Antibody Fv design against an Mrr restriction endonuclease domain

The starting design is an antibody Fv that sits against a helix and the neighbouring loops of its target, a restriction endonuclease type IV Mrr domain-containing protein. All structures and outcomes here are computed predictions about the interface, untested by experiment.

Target sequence: MPQEVVRRWGLDARASFRLIGEQIDGSFEHRGTVYLIEAKWTNARTDAASLRSFQEKAGDGFEGTRGLFVSYSGFTVEGLHAFNAKRVILMDGMDVFHALWRRISLDEVIAAKFRRGTEERRPLIQVSELFPQ

Starting design: VH: QVQLVQSGAEVKKPGESLKISCKGSGYTFTDYYMGWVRQKPGKGLEWVGIIDPRNSEARYSPSFQGLVTFSADKSSSTAYLQWSSLQASDTAIYYCARFRESGPIFILDVWGQGTTVTVSS VL: QSVLTQPPSASGTPGQRVTISCSGGSSNLRHLDINWYQQLPATAPKLLIYNNNERSSGVSDRFSGSKSGTSASLAISGLQSVDEADYFCAAFDLFKIRVLFGGGTKLTVL

Predicted complex (target, then binder):
Amino acid sequence: MPQEVVRRWGLDARASFRLIGEQIDGSFEHRGTVYLIEAKWTNARTDAASLRSFQEKAGDGFEGTRGLFVSYSGFTVEGLHAFNAKRVILMDGMDVFHALWRRISLDEVIAAKFRRGTEERRPLIQVSELFPQ
Amino acid sequence: QVQLVQSGAEVKKPGESLKISCKGSGYTFTDYYMGWVRQKPGKGLEWVGIIDPRNSEARYSPSFQGLVTFSADKSSSTAYLQWSSLQASDTAIYYCARFRESGPIFILDVWGQGTTVTVSS
Amino acid sequence: QSVLTQPPSASGTPGQRVTISCSGGSSNLRHLDINWYQQLPATAPKLLIYNNNERSSGVSDRFSGSKSGTSASLAISGLQSVDEADYFCAAFDLFKIRVLFGGGTKLTVL
């Protein structure tokens, strides 16, 4: 599952990744911007503590470093409520499904989520809303 | 109340075409994908594929690719499953089921009653 | 064929607790959320359990689901003759965009 994310979005050629159990940690470069990525493929929703930890890592990066957090099972309501990082976008399993269904590239998803998510203060603005049919 | 009502049983001969229907009511038809599931006599459930009713884009299970066609008419809230040339091995009950994608949840939450298709010479 | 394996049959007497297993074989179910469908004789399947252990609306609390790393289980407590049905586990393969069904278990109430 996590390896297929890397392959389907072409990250294996542009990135450094470490698989830790059911999680991918890594980074990639996209259009001059470094992204920290964390992807969790578990049946548990990602909680506030995990998001705060990821926010801290992204904040410790070089100026302009961004973050992408992918959680297959999504996020707790409390985690989303407490989340306020402007340089981090979130994806859940539904976002992955819609991107695969619509054949939307990761860079298109990233660009749309940062633009609309920042303007509307919605870090988990869904792919289905960003790319209506 | 959410409901999927399928067209009636069909008795066909090999080589004939067929189009069966699944009408949704009690919900916004275009808000959900529609799945199709086959059940041969005395056998289990088999995934046929899924259609997006907004634009009729579909994904087929490999064993059905090129053998069936899905379509949808959003103005009548109806999804269709179609064969151009039936075979005896297509004899089965065909279910439509509403596909729900919500967070980590990807389920078939409402099912039609099924359409029995019998293909014999 | 199916990634999900179920015993072809199970049985119990009224009032008994029975369990039906669903195994990934050599595959780990950790990344798959398991759903359960009930198919009463000559009827369409009905969703019983989703997300491993969540009951669908209107489903009796006699039905429960659980999952460990390599298998999942549907449990039926207080078995009744009306529970006689086929039970299918299922999961969604996100990257192939398809539903995986177990082979089904025919439950007989003796």

Binder residues are marked HC (heavy chain) or LC (light chain), and numbering is sequential along each chain rather than by an antibody scheme.

Target Phe97 and Trp101 project from the helix into the binder. HC Tyr33 touches both, CDR-H2 gathers around Trp101, and HC Phe99, HC Phe106, LC Phe92 and LC Leu94 surround Phe97. LC Phe95 lies between this helix, target Trp41 and the target's N-terminus. Salt bridges join HC Glu57 to target Arg103 and LC Arg30 to target Glu22. Each variant is compared with the working design, the best so far, which is initially this one.

1. HC Phe106→Val / LC His31→Phe is predicted to weaken binding and is dropped. HC Phe106 in CDR-H3 rests against target Tyr72, Gly93, Met94 and Phe97, whereas valine makes no lasting contact. HC Phe99 and HC Glu101 also lose target Phe97, and the HC Glu57 salt bridge disappears. LC Phe31 keeps the histidine's partners and adds target Pro2, so the shortened HC side chain is the likelier cause.

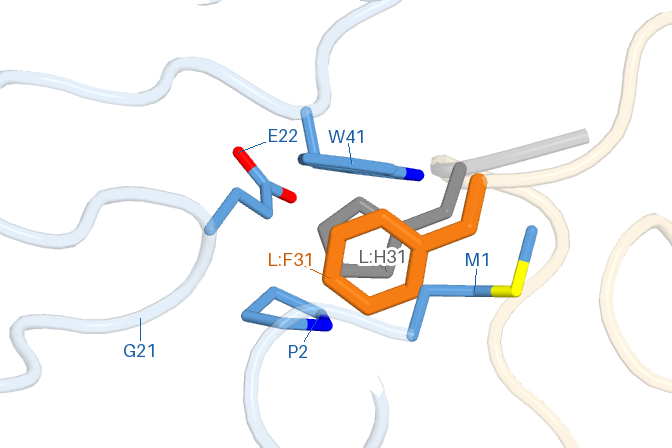
LC His31→Phe near target Met1, Pro2, Glu22 and Trp41, with the old side chain in gray, the new one in orange and target residues in blue. The close-ups each come from a single predicted structure, whose polar contacts are dashed; a bond that most other predictions lack is treated as absent in the text.

2. For LC Arg30→Glu / LC Asp33→Lys, the predicted effect is positive, and both CDR-L1 substitutions enter the working design. LC Glu30 gives up the salt bridge to target Glu22 but still touches it, meets target Thr42 and forms a backbone hydrogen bond with target Asn43. LC Asp33 only grazed the target, while the longer lysine hydrogen-bonds to target Ser73. LC Lys67 also gains a bond to target Asn43. Hydrogen bonding to these polar loops appears to outweigh the lost ion pair.

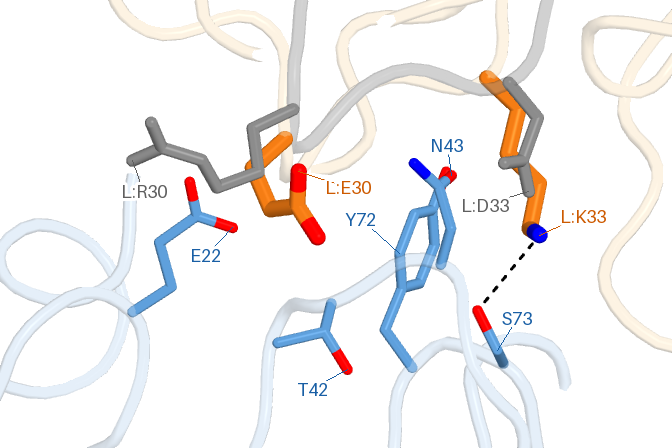
LC Arg30→Glu / LC Asp33→Lys with target Glu22, Thr42, Asn43, Tyr72 and Ser73.

3. LC Glu30→Arg / LC Leu94→Tyr is predicted to weaken binding greatly and is discarded. In the working design, LC Glu30 bonds to target Asn43, and LC Leu94 in CDR-L3 fits against target Tyr72, Val96 and Phe97. The variant cannot be placed reliably, so its contacts are unknown. Since the starting design accommodates the arginine, crowding by tyrosine is a plausible cause, although arginine now also has a like charge nearby in LC Lys33.

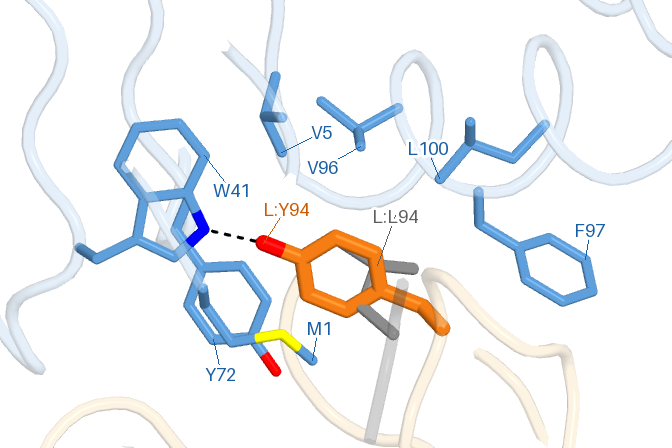
LC Leu94→Tyr with target Trp41, Tyr72, Val96, Phe97 and Leu100.

4. HC Pro104→Ser / LC Phe92→Tyr leaves predicted binding about the same, and neither is kept. The proline lies against target Ser73; serine instead hydrogen-bonds to the backbone of target Gly93 and Met94, at the start of the helix. LC Tyr92 meets target Phe97 as phenylalanine did. LC Lys33 gains target Tyr72 while HC Phe106 loses target Met94, so gains and losses may cancel.

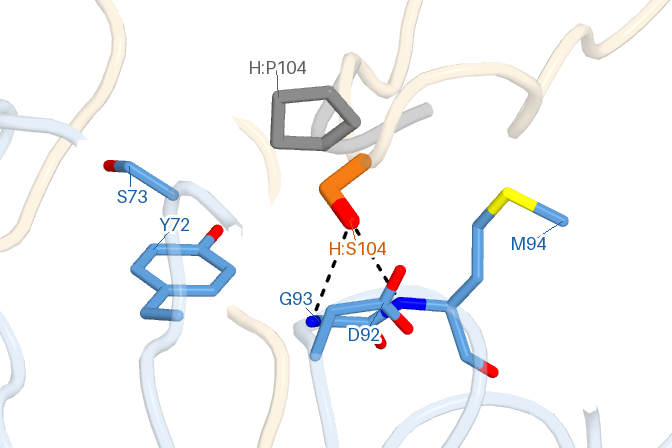
HC Pro104→Ser beside target Ser73, Asp92, Gly93 and Met94.

5. HC Pro104→Val / LC Leu94→Thr is predicted to strengthen binding and becomes the working design. Valine retains target Ser73 and extends to target Tyr72, Gly93 and Met94. Threonine loses target Val96 but stays against target Tyr72 and Phe97, adding a hydrogen bond to that tyrosine. LC Leu32 also gains a backbone bond to target Asn43. Broader nonpolar packing and a polar partner for the tyrosine could each contribute.

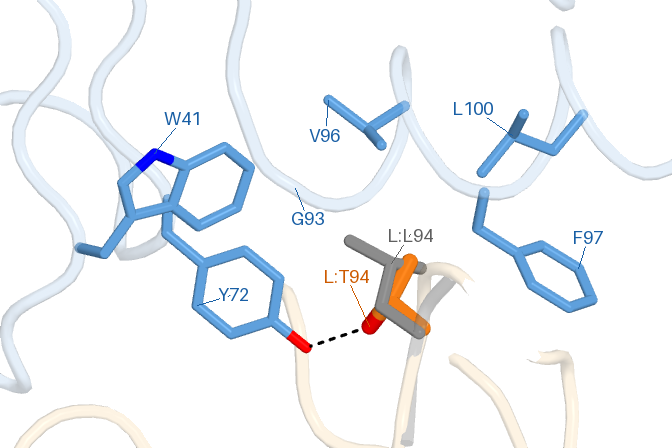
LC Leu94→Thr among target Trp41, Tyr72, Val96 and Phe97.

6. With HC Tyr33→Leu / HC Val104→Ile, the predicted effect is neutral, and the working design stands. Leucine in CDR-H1 covers target Phe97 and Trp101 as tyrosine does, suggesting that a ring is not essential there. Isoleucine trades target Tyr72 for Asp92, and HC Arg59 gains a hydrogen bond to the backbone of target Leu100, without evident net benefit.

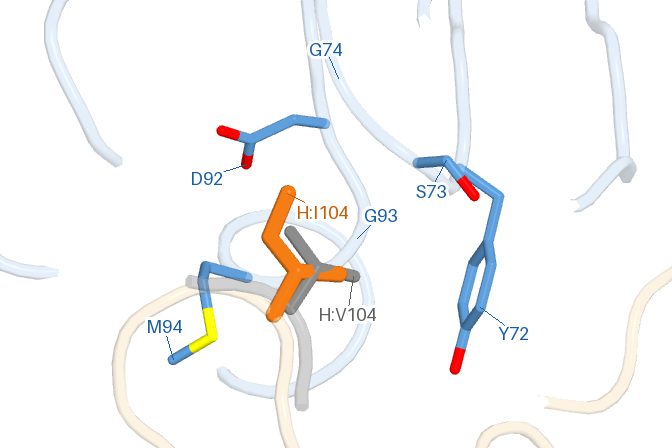
HC Val104→Ile near target Tyr72, Ser73, Asp92, Gly93 and Met94.

7. HC Tyr33→Phe / LC Phe95→Val makes little difference to predicted binding and is not adopted. HC Phe33 holds target Phe97 and Trp101 without the hydroxyl. LC Val95 loses target Val5 and Val96 but keeps target Met1, Glu4, Trp41 and Leu100. Its backbone hydrogen bond to target Arg8 persists and it now leans on that residue too, which may offset its smaller size.

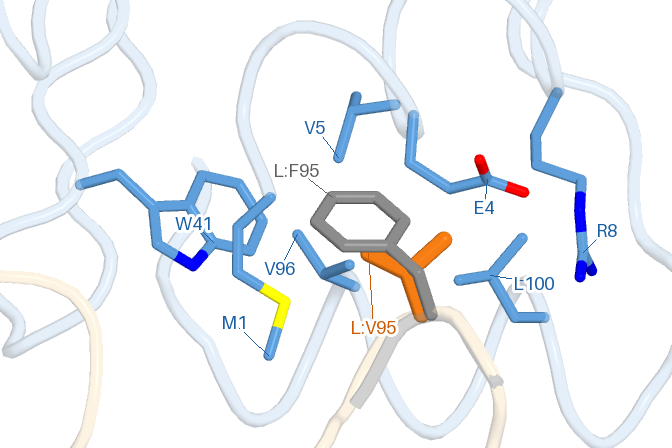
LC Phe95→Val among target Met1, Glu4, Arg8, Trp41 and Leu100.

8. HC Asn55→Arg / LC Phe95→Leu has no clear predicted effect, so both are left out. HC Asn55 in CDR-H2 only brushes target Gln133; arginine bonds to the backbone of target Pro132 but lies against the positive charge of target Arg102. LC Leu95 keeps the N-terminal contacts and the bond to target Arg8 while losing target Trp41, Val96 and Leu100. This site seems to accept several hydrophobic shapes.

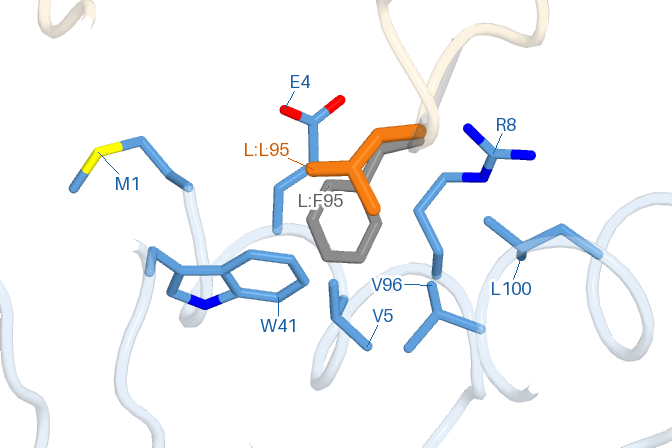
LC Phe95→Leu with target Met1, Glu4, Val5, Arg8 and Trp41.

9. After HC Gly103→Leu / LC Asp93→Glu, predicted binding is essentially unchanged, and the working design stays as it is. Before and after, HC position 103 merely skims target Met94, and LC position 93 skims target Met1. The added side-chain length apparently finds nothing to engage.

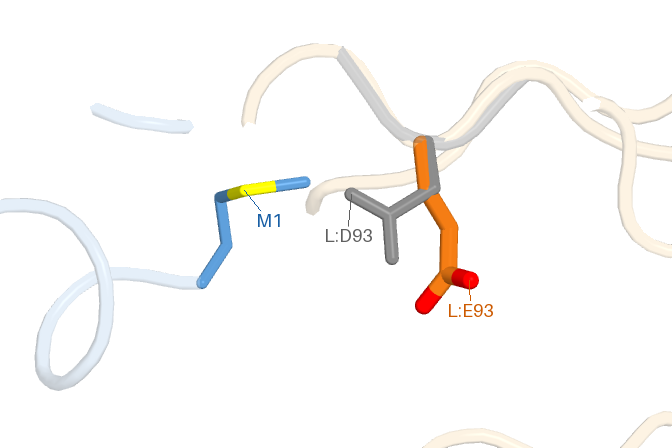
LC Asp93→Glu beside target Met1.

10. The predicted effect of HC Tyr33→Trp / HC Glu101→Trp is strongly negative, and the pair is rejected. In the working design, HC Tyr33 touches target Phe97 and Trp101, and HC Glu101 touches target Met94 and Phe97. No dependable model of the variant's complex emerges. Two bulky indoles may overfill the space around target Phe97, but neither can be blamed alone.

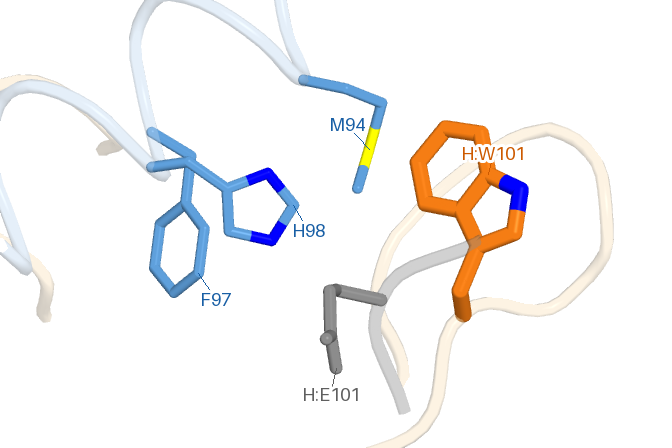
HC Glu101→Trp, laid onto the working design's pose, with target Met94, Phe97 and His98.

11. HC Val104→Thr / LC Val99→Gln is predicted to weaken binding and is set aside. Threonine touches target Ser73 and Asp92 but loses valine's contacts with target Tyr72, Gly93 and Met94. The two are similar in shape, so replacing a methyl with a hydroxyl probably costs useful nonpolar packing. LC position 99 has no persistent target contact in either form, though an indirect effect remains possible.

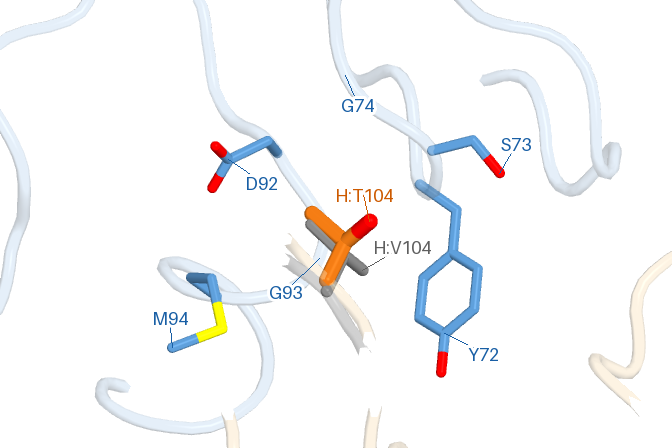
HC Val104→Thr near target Tyr72, Ser73, Asp92, Gly93 and Met94.

12. HC Asp52→Met / LC Thr94→Ile is predicted neither to strengthen nor to weaken binding, and is not carried forward. Methionine lies against target Trp101 as aspartate does. Isoleucine gives up the hydrogen bond to target Tyr72 and recovers contact with target Val96, apparently an even trade. This suggests that the threonine hydroxyl is dispensable.

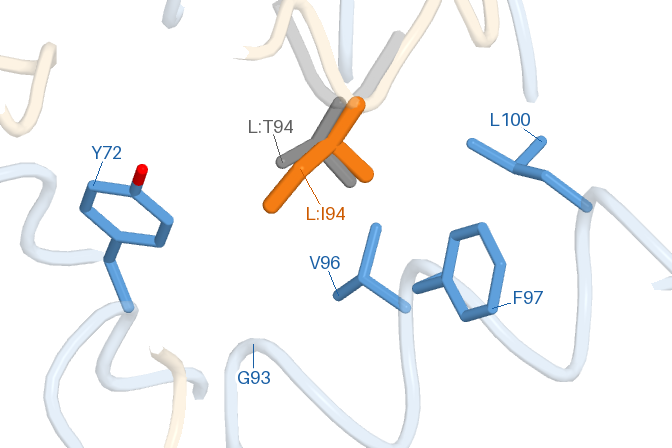
LC Thr94→Ile among target Tyr72, Val96 and Phe97.

13. HC Phe106→Asn / LC Leu32→Glu is predicted to weaken binding sharply, and neither is retained. In the working design, HC Phe106 covers target Met94 and Phe97, and LC Leu32 makes a backbone bond to target Asn43. The variant has no trustworthy placement from which to read contacts. A polar amide may suit the hydrophobic patch poorly, and the added charge may disturb CDR-L1.

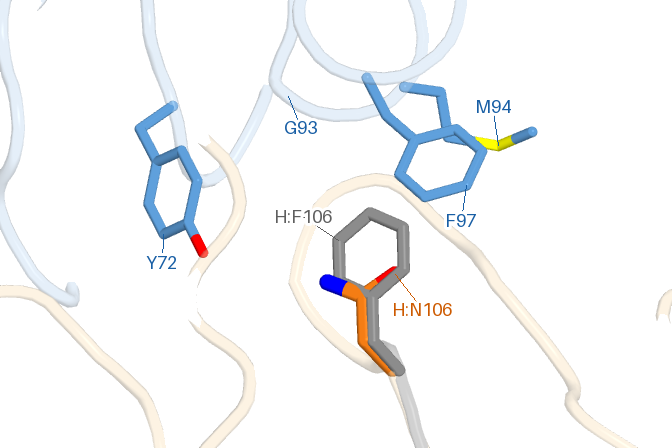
HC Phe106→Asn with target Tyr72, Gly93, Met94 and Phe97.

14. HC Asp52→Tyr / HC Phe106→Leu has a positive predicted effect, and both join the working design. Tyrosine keeps target Trp101 and reaches target Gln133, to which HC Tyr33 now hydrogen-bonds. Leucine holds target Phe97 but releases Met94. HC Val104 exchanges target Tyr72 for Asp92 and forms a backbone-to-backbone hydrogen bond with target Met94, while HC Phe99 and HC Glu101 lose target Phe97. The new ring may extend the interface, and leucine may let CDR-H3 settle differently; their contributions cannot be separated.

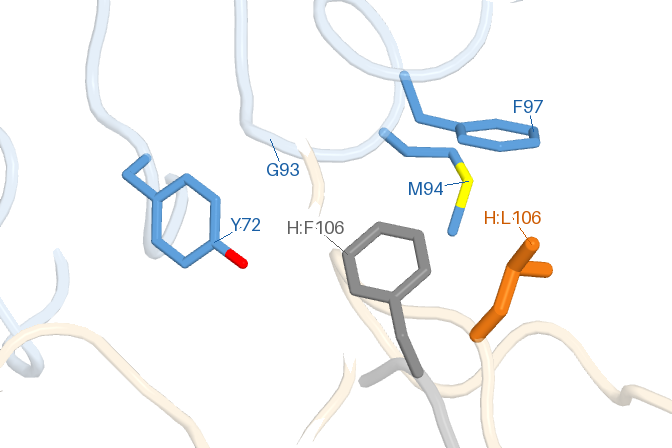
HC Phe106→Leu with target Tyr72, Gly93, Met94 and Phe97.

Variant 14 is the best design overall, with a confidently modelled interface and much stronger predicted binding than the start. It carries HC Asp52→Tyr / Pro104→Val / Phe106→Leu and LC Arg30→Glu / Asp33→Lys / Leu94→Thr.

Final design: VH: QVQLVQSGAEVKKPGESLKISCKGSGYTFTDYYMGWVRQKPGKGLEWVGIIYPRNSEARYSPSFQGLVTFSADKSSSTAYLQWSSLQASDTAIYYCARFRESGVILILDVWGQGTTVTVSS VL: QSVLTQPPSASGTPGQRVTISCSGGSSNLEHLKINWYQQLPATAPKLLIYNNNERSSGVSDRFSGSKSGTSASLAISGLQSVDEADYFCAAFDTFKIRVLFGGGTKLTVL

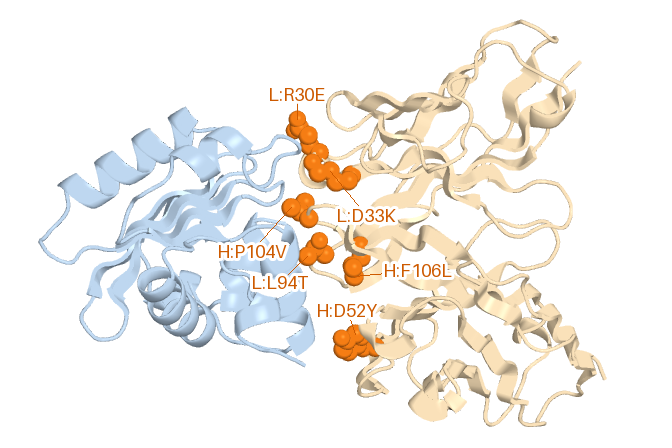
The whole final complex, with the target in pale blue, the binder in pale orange and side chains that differ from the start as orange spheres.

The predictions favor a binder that covers target Phe97 and Trp101 with hydrophobic side chains without crowding them. Because substitutions came in pairs, each positional preference is an inference. HC position 106 suits leucine or phenylalanine, and HC position 33 accepts tyrosine, phenylalanine or leucine. Tyrosine at HC position 52 joins HC Ile50 and LC Ile97 around target Trp101. At the start of the helix, HC position 104 favors the branched, nonpolar valine or isoleucine. LC position 94 suits threonine or isoleucine, and LC position 95 tolerates phenylalanine, leucine or valine.

The loops bearing target Asn43 and Ser73 favor hydrogen bonds from the CDR-L1 backbone and LC Lys33, paired here with LC Glu30, even at the cost of the salt bridge to target Glu22. The predictions argue against valine or asparagine at HC position 106, threonine at HC position 104, tryptophans together at HC positions 33 and 101, and LC Tyr94 combined with LC Arg30.